# Fitting a Nanobody to a Greasy Patch with a Polar Rim

Anti-sigma F factor antagonist, here from a Thermoanaerobacterales bacterium, offers a binder a mixed surface. Leucine, isoleucine and methionine side chains form greasy patches, while serines, a glutamine and exposed backbone between them can form hydrogen bonds. A binder must cover the first without leaving the second unsatisfied. The binder here was a nanobody, a single antibody domain that reaches its target through three loops (CDR1 to CDR3) and, in this case, much of its framework.

Every structure was predicted and every verdict on binding was computed from the interfaces in those structures; nothing was measured. Residues are numbered sequentially along each chain, not by an antibody scheme.

Target sequence: MDVVIIKLDHDMIKVNLKGEIDHHASLILREEIDNYIEKHRVKKILFNFKDVSFMDSSGVGMIIGRYKKLQNVGGKIGVVNLAPKIERIFQMSGLFSLISNFNDEKEAIDKL

Starting nanobody sequence: QVQLVESGGGLVQPGGSLRLSCAASGFSVRKHTMSWVRQAPGEGFEWVSSILPDGGTFDGDSAKGRFTTSRDDAKNTLYLQMSNLQPEDTGVYYCATFGANKKEGLKSSWGQGTQVTVSS

The predicted pose of the binder on its target:
Amino acid sequence: MDVVIIKLDHDMIKVNLKGEIDHHASLILREEIDNYIEKHRVKKILFNFKDVSFMDSSGVGMIIGRYKKLQNVGGKIGVVNLAPKIERIFQMSGLFSLISNFNDEKEAIDKL
Amino acid sequence: QVQLVESGGGLVQPGGSLRLSCAASGFSVRKHTMSWVRQAPGEGFEWVSSILPDGGTFDGDSAKGRFTTSRDDAKNTLYLQMSNLQPEDTGVYYCATFGANKKEGLKSSWGQGTQVTVSS
């Protein structure tokens, strides 16, 4: 599991995810993203799932936790490039009621 | 105003059972996807299960075969029936609505949680 965080704007980041988001990866992602949020006063996160092959309930929880953290500052979360298998997890868990699914990064930047 | 209040947690021995309740007000549980989420001490959140408006349920990996999510539309209440509890199930259990009023619903769509402790 690899993660690359890219600053898109003064309060917006893109999180490029690669590999499998299991329990172990979710703990690493929590720590890295939370540190970045606090250091850079992040309010908007765009998760890029282009290279994500697997996600379980811990990965759902990781996203929920970041949403709850950002809710305190009126922040928002979006996602792009969900494979159909991963998109189904978002649907079944109810994540699309909390976060937005965009067609591409440009739409996300415009609307998020 | 949207409120969710969890209850029914407690201390149980391994193999035991608990039934958690989530009383909702300010919106109809029937109209939204409702979920149970848990957080173990020092850990991140883990999705436990969801129930959709049509009554269909979906379980996270750790809940399959042991937990049943249901709701009582007349009481506007969500339930989580837990069986064969193990120490790994210890944590704070939250109910959440993932389809409440998007202007205000998300900020008030979490409960305070109810503690479940599985220990001998």

In the starting design, the first reference, the binder's framework residues Phe45, Trp47 and Trp110 covered target residues including Gly61, Val60, Ile64 and Lys68. Binder Glu46 hydrogen-bonded to target Ser57. In CDR2, Ser50 hydrogen-bonded to the backbone of target Ser93 and Phe58 packed against Met92. In CDR3, Phe98 and Leu106 both met target Leu98.

## 1. F58Y and K107E

This design was less likely to bind than the reference, by the model. Phe58, in CDR2, had packed against target Met92, and Lys107, in CDR3, had only grazed Gln71. Neither replacement could be placed reliably. Tyrosine's added polar hydroxyl may have suited the greasy methionine less well, but the lysine's change of charge came with it, so the cause stayed open.

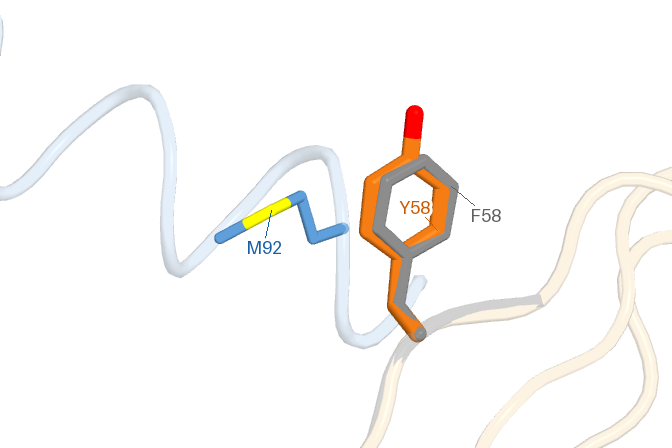
Binder change F58Y beside target Met92, laid onto the earlier pose, with the old side chain gray, the new one orange and the target's residues blue. Dashes in these pictures mark polar contacts in a single prediction; the description keeps to bonds found in a majority of the models.

## 2. S35G and F98A

Predicted binding was reduced, and the reference stood. Ser35, in CDR1, had made only slight contact with target Ser93, whereas Phe98, in CDR3, had packed against Gly94 and Leu98. The model settled on no dependable position for either new residue. Alanine's small side chain probably covered too little of the greasy surface that phenylalanine had filled.

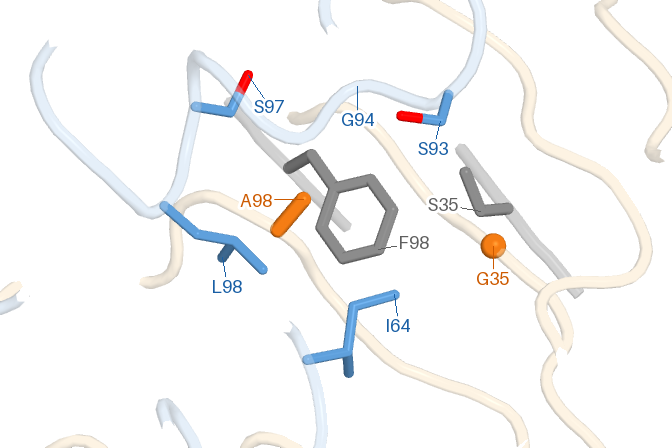
Binder changes F98A and S35G near target Ile64, Ser93, Gly94, Ser97 and Leu98.

## 3. S35N and S50E

With these two changes, predicted binding was again reduced from the reference. Ser50, in CDR2, had hydrogen-bonded to the backbone of target Ser93, with Ser35 lightly touching the same residue. The new contacts were too uncertain to read. Glutamate is larger than serine and negatively charged, which may have been a poor exchange at this spot.

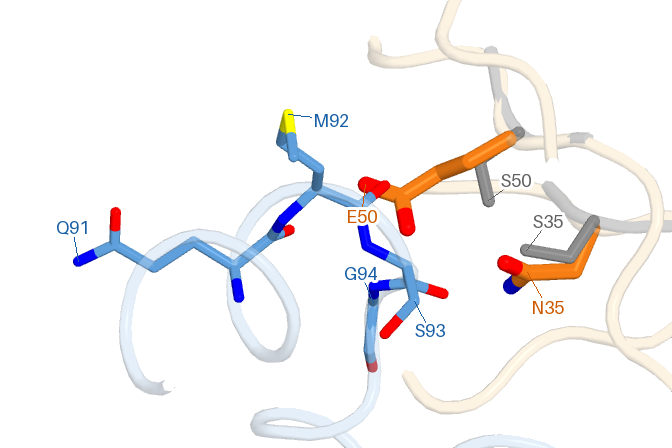
Binder changes S50E and S35N near target Gln91, Met92, Ser93 and Gly94, laid onto the earlier pose.

## 4. F98S and L106R

The model rated this design less likely to bind, so the reference was kept. Both changes fell in CDR3, where Phe98 and Leu106 had packed against target Leu98. Serine is small and polar and arginine is charged; neither seems a natural partner for leucine. The prediction gave no trustworthy contacts for them, and the two effects could not be separated.

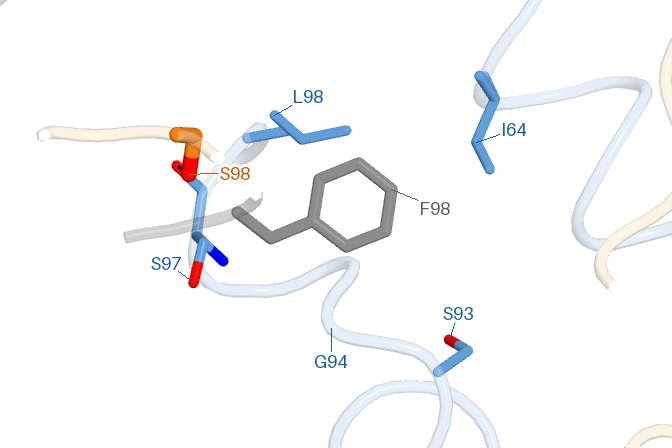
Binder change F98S near target Ile64, Ser93, Gly94, Ser97 and Leu98.

## 5. S50G and L106M

Here too the design was predicted to bind less well than the reference. Glycine has no side chain with which to replace the hydrogen bond from Ser50 to the backbone of target Ser93, a likely part of the loss. Methionine at 106 remained greasy, as leucine had been against target Leu98, yet neither new residue was placed with certainty.

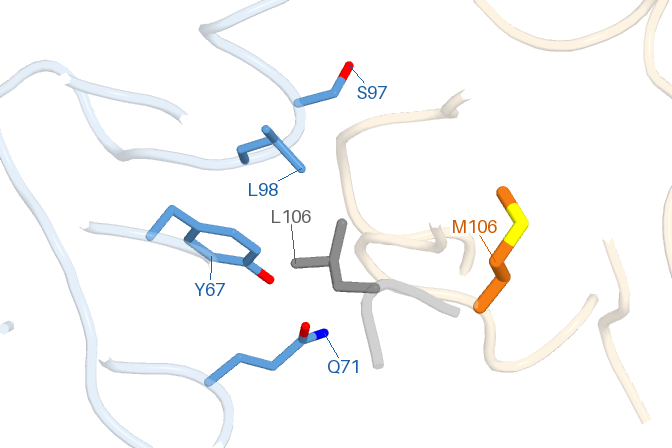
Binder change L106M near target Tyr67, Gln71, Ser97 and Leu98, laid onto the earlier pose.

## 6. S50F and F98S

Predicted binding was reduced once more, leaving the reference in place. The pair moved an aromatic ring into CDR2 and took one out of CDR3. Phenylalanine's side chain could not hydrogen-bond to the backbone of target Ser93 as Ser50 had, and serine offered little greasy surface to Gly94 and Leu98. Either could account for the result; the new contacts were too poorly defined to choose.

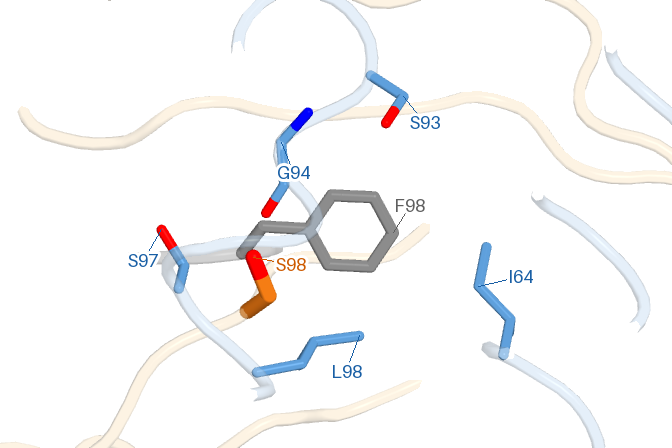
Binder change F98S near target Ile64, Ser93, Gly94, Ser97 and Leu98, laid onto the earlier pose.

## 7. S35A and K107D

Predicted binding was essentially unchanged, and the reference was retained. Ala35 lost the slight touch on target Ser93. Asp107 did more than the lysine it replaced, hydrogen-bonding to and packing against target Tyr67, while the unchanged Ser50 also packed against Ser93. These added contacts brought no predicted gain, and the contacts alone do not explain why.

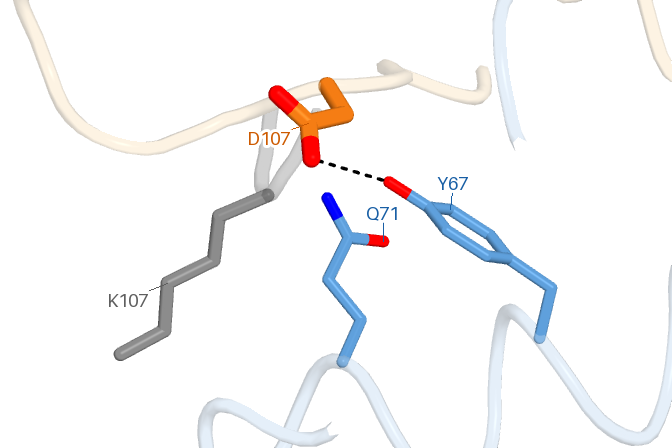
Binder change K107D near target Tyr67 and Gln71, with the old binder laid onto the new pose.

## 8. S35F and S50Y

This design was less likely to bind, by the model, than the reference. Two small serines facing target Ser93 gave way to large aromatic residues, and neither could be positioned with assurance. Tyrosine can still form hydrogen bonds, so sheer bulk is a reasonable suspect, though the paired changes leave it unclear which ring mattered more.

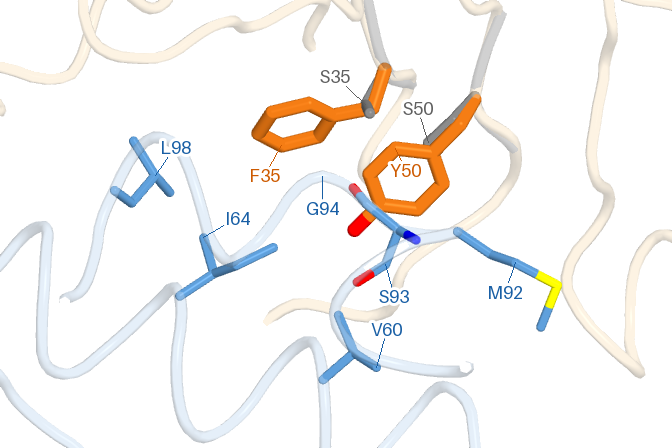
Binder changes S50Y and S35F near target Val60, Ile64, Met92, Ser93, Gly94 and Leu98, laid onto the earlier pose.

## 9. S35V and L52H

Predicted binding was greatly improved, and this design became the new reference. In CDR2, Leu52 had made no lasting contact with the target; His52 hydrogen-bonded to the backbone of Met92. Ser50 kept its bond to the Ser93 backbone and now packed against that residue too. Val35, in CDR1, still only brushed Ser93. The histidine's new bond is the likelier source of the gain, although the changes were not separated.

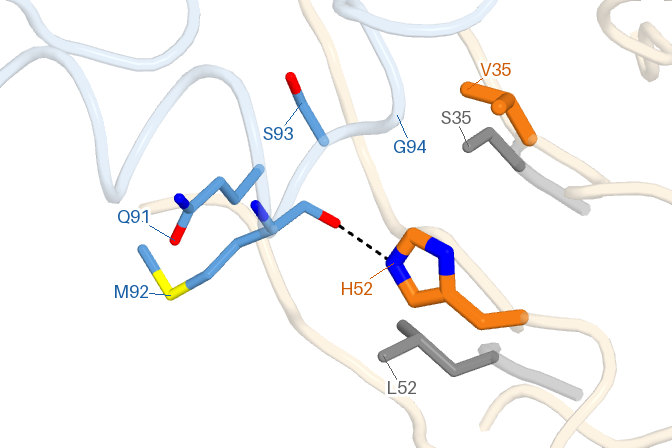
Binder changes L52H and S35V near target Gln91, Met92, Ser93 and Gly94.

## 10. F58D and L106Y

Measured against the new reference, predicted binding fell sharply, and the design was set aside. The nanobody took up a different pose. Asp58 packed against target Ile64 rather than Met92, and Tyr106, replacing a leucine that had lightly touched Gln71, packed against Arg88 and Ile89. A charged aspartate is a poor match for greasy side chains, which may have helped to unsettle the original arrangement.

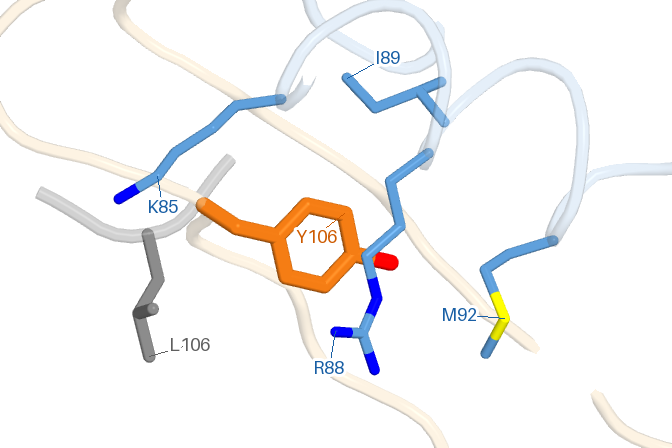
Binder change L106Y near target Lys85, Arg88, Ile89 and Met92, with the old binder laid onto the new pose.

## 11. S50D and H52F

This design was far less likely to bind than the reference, by the model. Both changes struck CDR2 residues that had hydrogen-bonded to target backbone: Ser50 to Ser93 and His52 to Met92. Phenylalanine's side chain cannot make such a bond, and aspartate brought a negative charge. Loss of this polar pairing probably contributed, but no reliable new contacts emerged to confirm it.

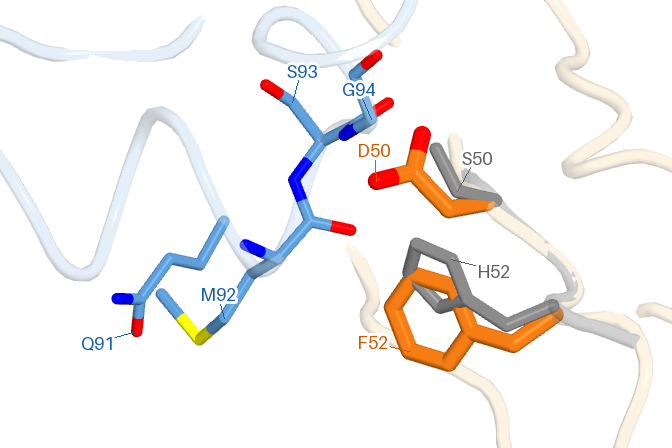
Binder changes H52F and S50D near target Gln91, Met92, Ser93 and Gly94, laid onto the earlier pose.

## 12. E104G and S108P

Predicted binding was improved, and this design became the reference. Position 104, in CDR3, had no steady contact with the target before or after. At 108, the serine had hydrogen-bonded to target Gln71 through both backbone and side chain. Proline kept the backbone bond and packed against Tyr67 and Leu98. Elsewhere, the backbone of Gly42 bonded to Arg30, Phe45 reached Ile64 and Phe98 reached Leu95. The extra nonpolar packing may explain the gain, though E104G cannot be ruled out.

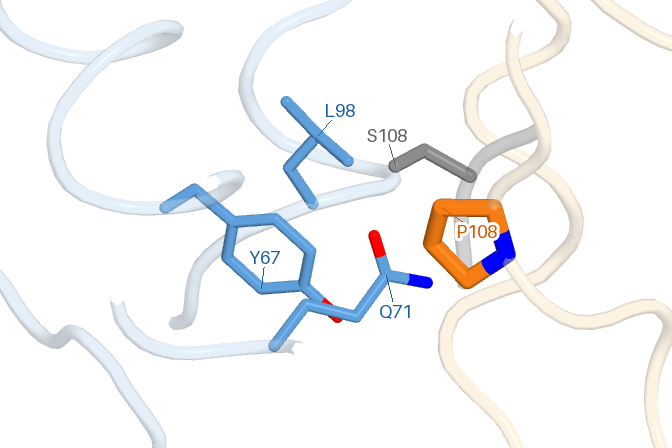
Binder change S108P near target Tyr67, Gln71 and Leu98.

## 13. F98A and N101Y

Against the updated reference, predicted binding was greatly reduced. Phe98 had by now packed against target Ile64, Gly94, Leu95, Ser97 and Leu98; Ala98 kept only Leu98. Asn101, also in CDR3, had hydrogen-bonded to Ser100 and to the backbone of Phe96 and Ile99, and Tyr101 held no steady contact. The smaller residue at 98 and the lost bonds at 101 both plausibly hurt. The reference remained.

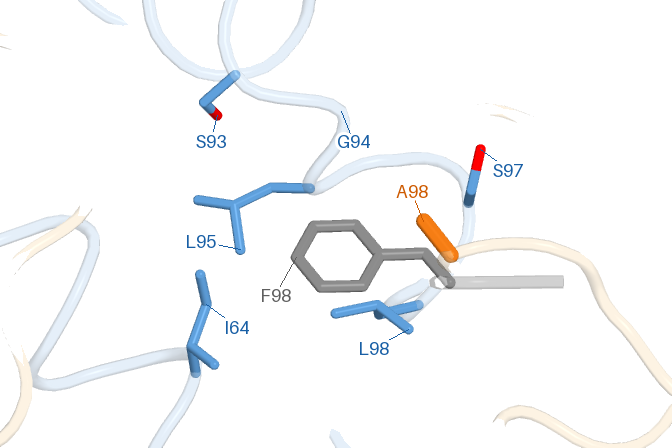
Binder change F98A near target Ile64, Ser93, Gly94, Leu95, Ser97 and Leu98.

## 14. F98L and G99R

The model judged this design less likely to bind, and it was not carried forward. Leu98 was still greasy but packed only against target Gly94 and Leu98, a narrower footprint than phenylalanine's. Next to it, Arg99 found no steady partner where Gly99 had just touched Ser97. The reduced packing offers one explanation, and the large, charged arginine another.

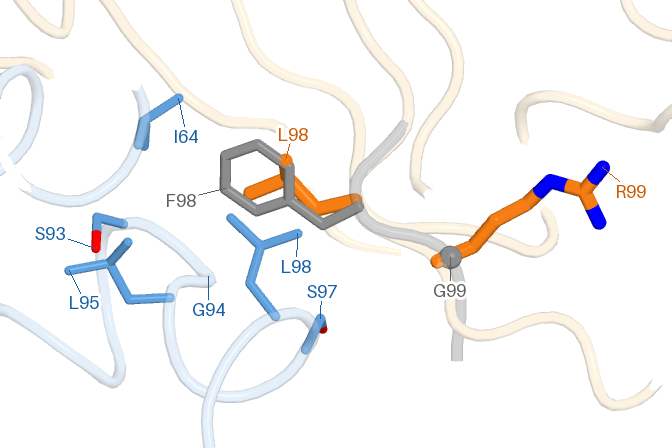
Binder changes F98L and G99R near target Ile64, Ser93, Gly94, Leu95, Ser97 and Leu98.

## 15. F98M and N101L

Predicted binding was improved, and the reference passed to this design. Met98 packed against target Gly94, Leu95 and Leu98. Leu101 gave up the asparagine's hydrogen bonds but packed against Ser97, Leu98 and Ile99. Two bonds also disappeared elsewhere, from the backbone of Glu43 to Arg30 and from Trp110 to Gln71. Greasy contact at 101 may have outweighed these losses, but the shares of the two changes are unknown.

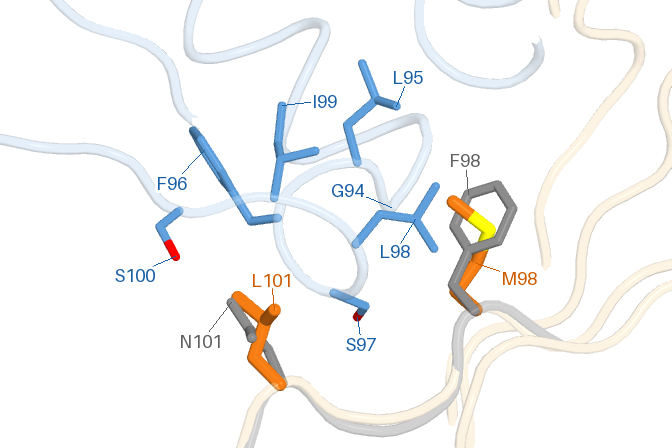
Binder changes F98M and N101L near target Gly94, Leu95, Phe96, Ser97, Leu98, Ile99 and Ser100.

## 16. V35A and L101Q

Predicted binding stayed about level with the reference, which was kept. Ala35 lost only the faint touch on target Ser93. Gln101 packed against Ser97, Leu98 and Ile99 as leucine had, and added hydrogen bonds to Ser100 and to the backbone of Phe96 and Ile99. Those bonds brought no predicted advantage, perhaps because the polar side chain gave up some greasy character in exchange.

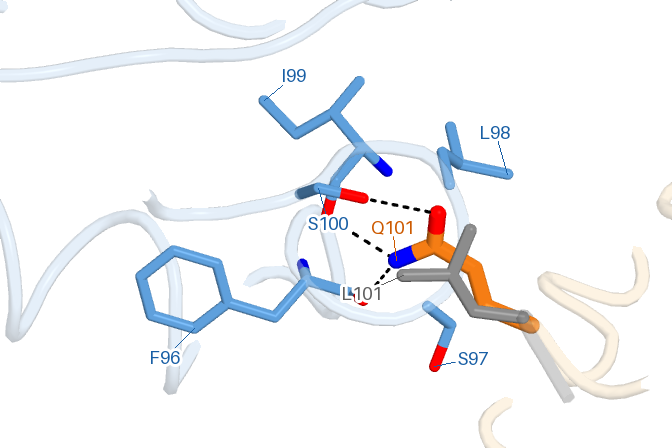
Binder change L101Q near target Phe96, Ser97, Leu98, Ile99 and Ser100.

## The best design and its lessons

The best design was the one carrying F98M and N101L on top of S35V, L52H, E104G and S108P. By the model, it was far more likely to bind than the starting nanobody.

Final nanobody sequence: QVQLVESGGGLVQPGGSLRLSCAASGFSVRKHTMVWVRQAPGEGFEWVSSIHPDGGTFDGDSAKGRFTTSRDDAKNTLYLQMSNLQPEDTGVYYCATMGALKKGGLKPSWGQGTQVTVSS

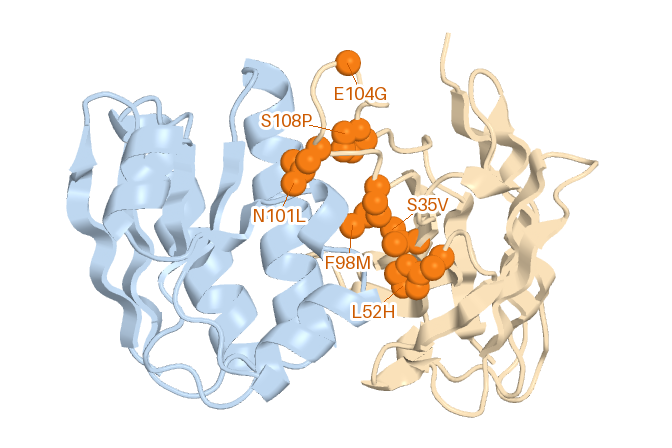
The whole final complex, with the target pale blue, the binder pale orange and the side chains that differ from the start shown as orange spheres.

The predictions favor a binder that pairs small polar groups with the target's exposed backbone and lays nonpolar side chains over its greasy patch. In CDR2, position 50 favors serine, bonded to the Ser93 backbone: glycine, acidic and aromatic replacements all accompanied losses, though always beside another change. Position 52 favors histidine, which reaches the Met92 backbone. Phenylalanine at 58 suits Met92; tyrosine and aspartate there came with poorer predictions.

In CDR3, position 98 needs a sizeable nonpolar side chain. Methionine featured in the best design, while alanine and serine appeared only in weaker ones; leucine's case is clouded by the neighboring arginine. Position 101 accepts leucine or glutamine, both of which pack against Leu98 and Ile99. Proline at 108 adds nonpolar contact while keeping its backbone bond to Gln71. At 106, arginine, methionine and tyrosine all came with losses, so leucine is the safer choice, if an unproven one.

Position 35 contributes little contact, and exchanging valine for alanine there made no clear difference. The framework contacts of Phe45, Glu46, Trp47 and Trp110 persisted from the first design to the best and look worth keeping, though none of these residues was varied. What the predictions warn against most is charge or bulk at position 50 and a shrunken side chain at position 98.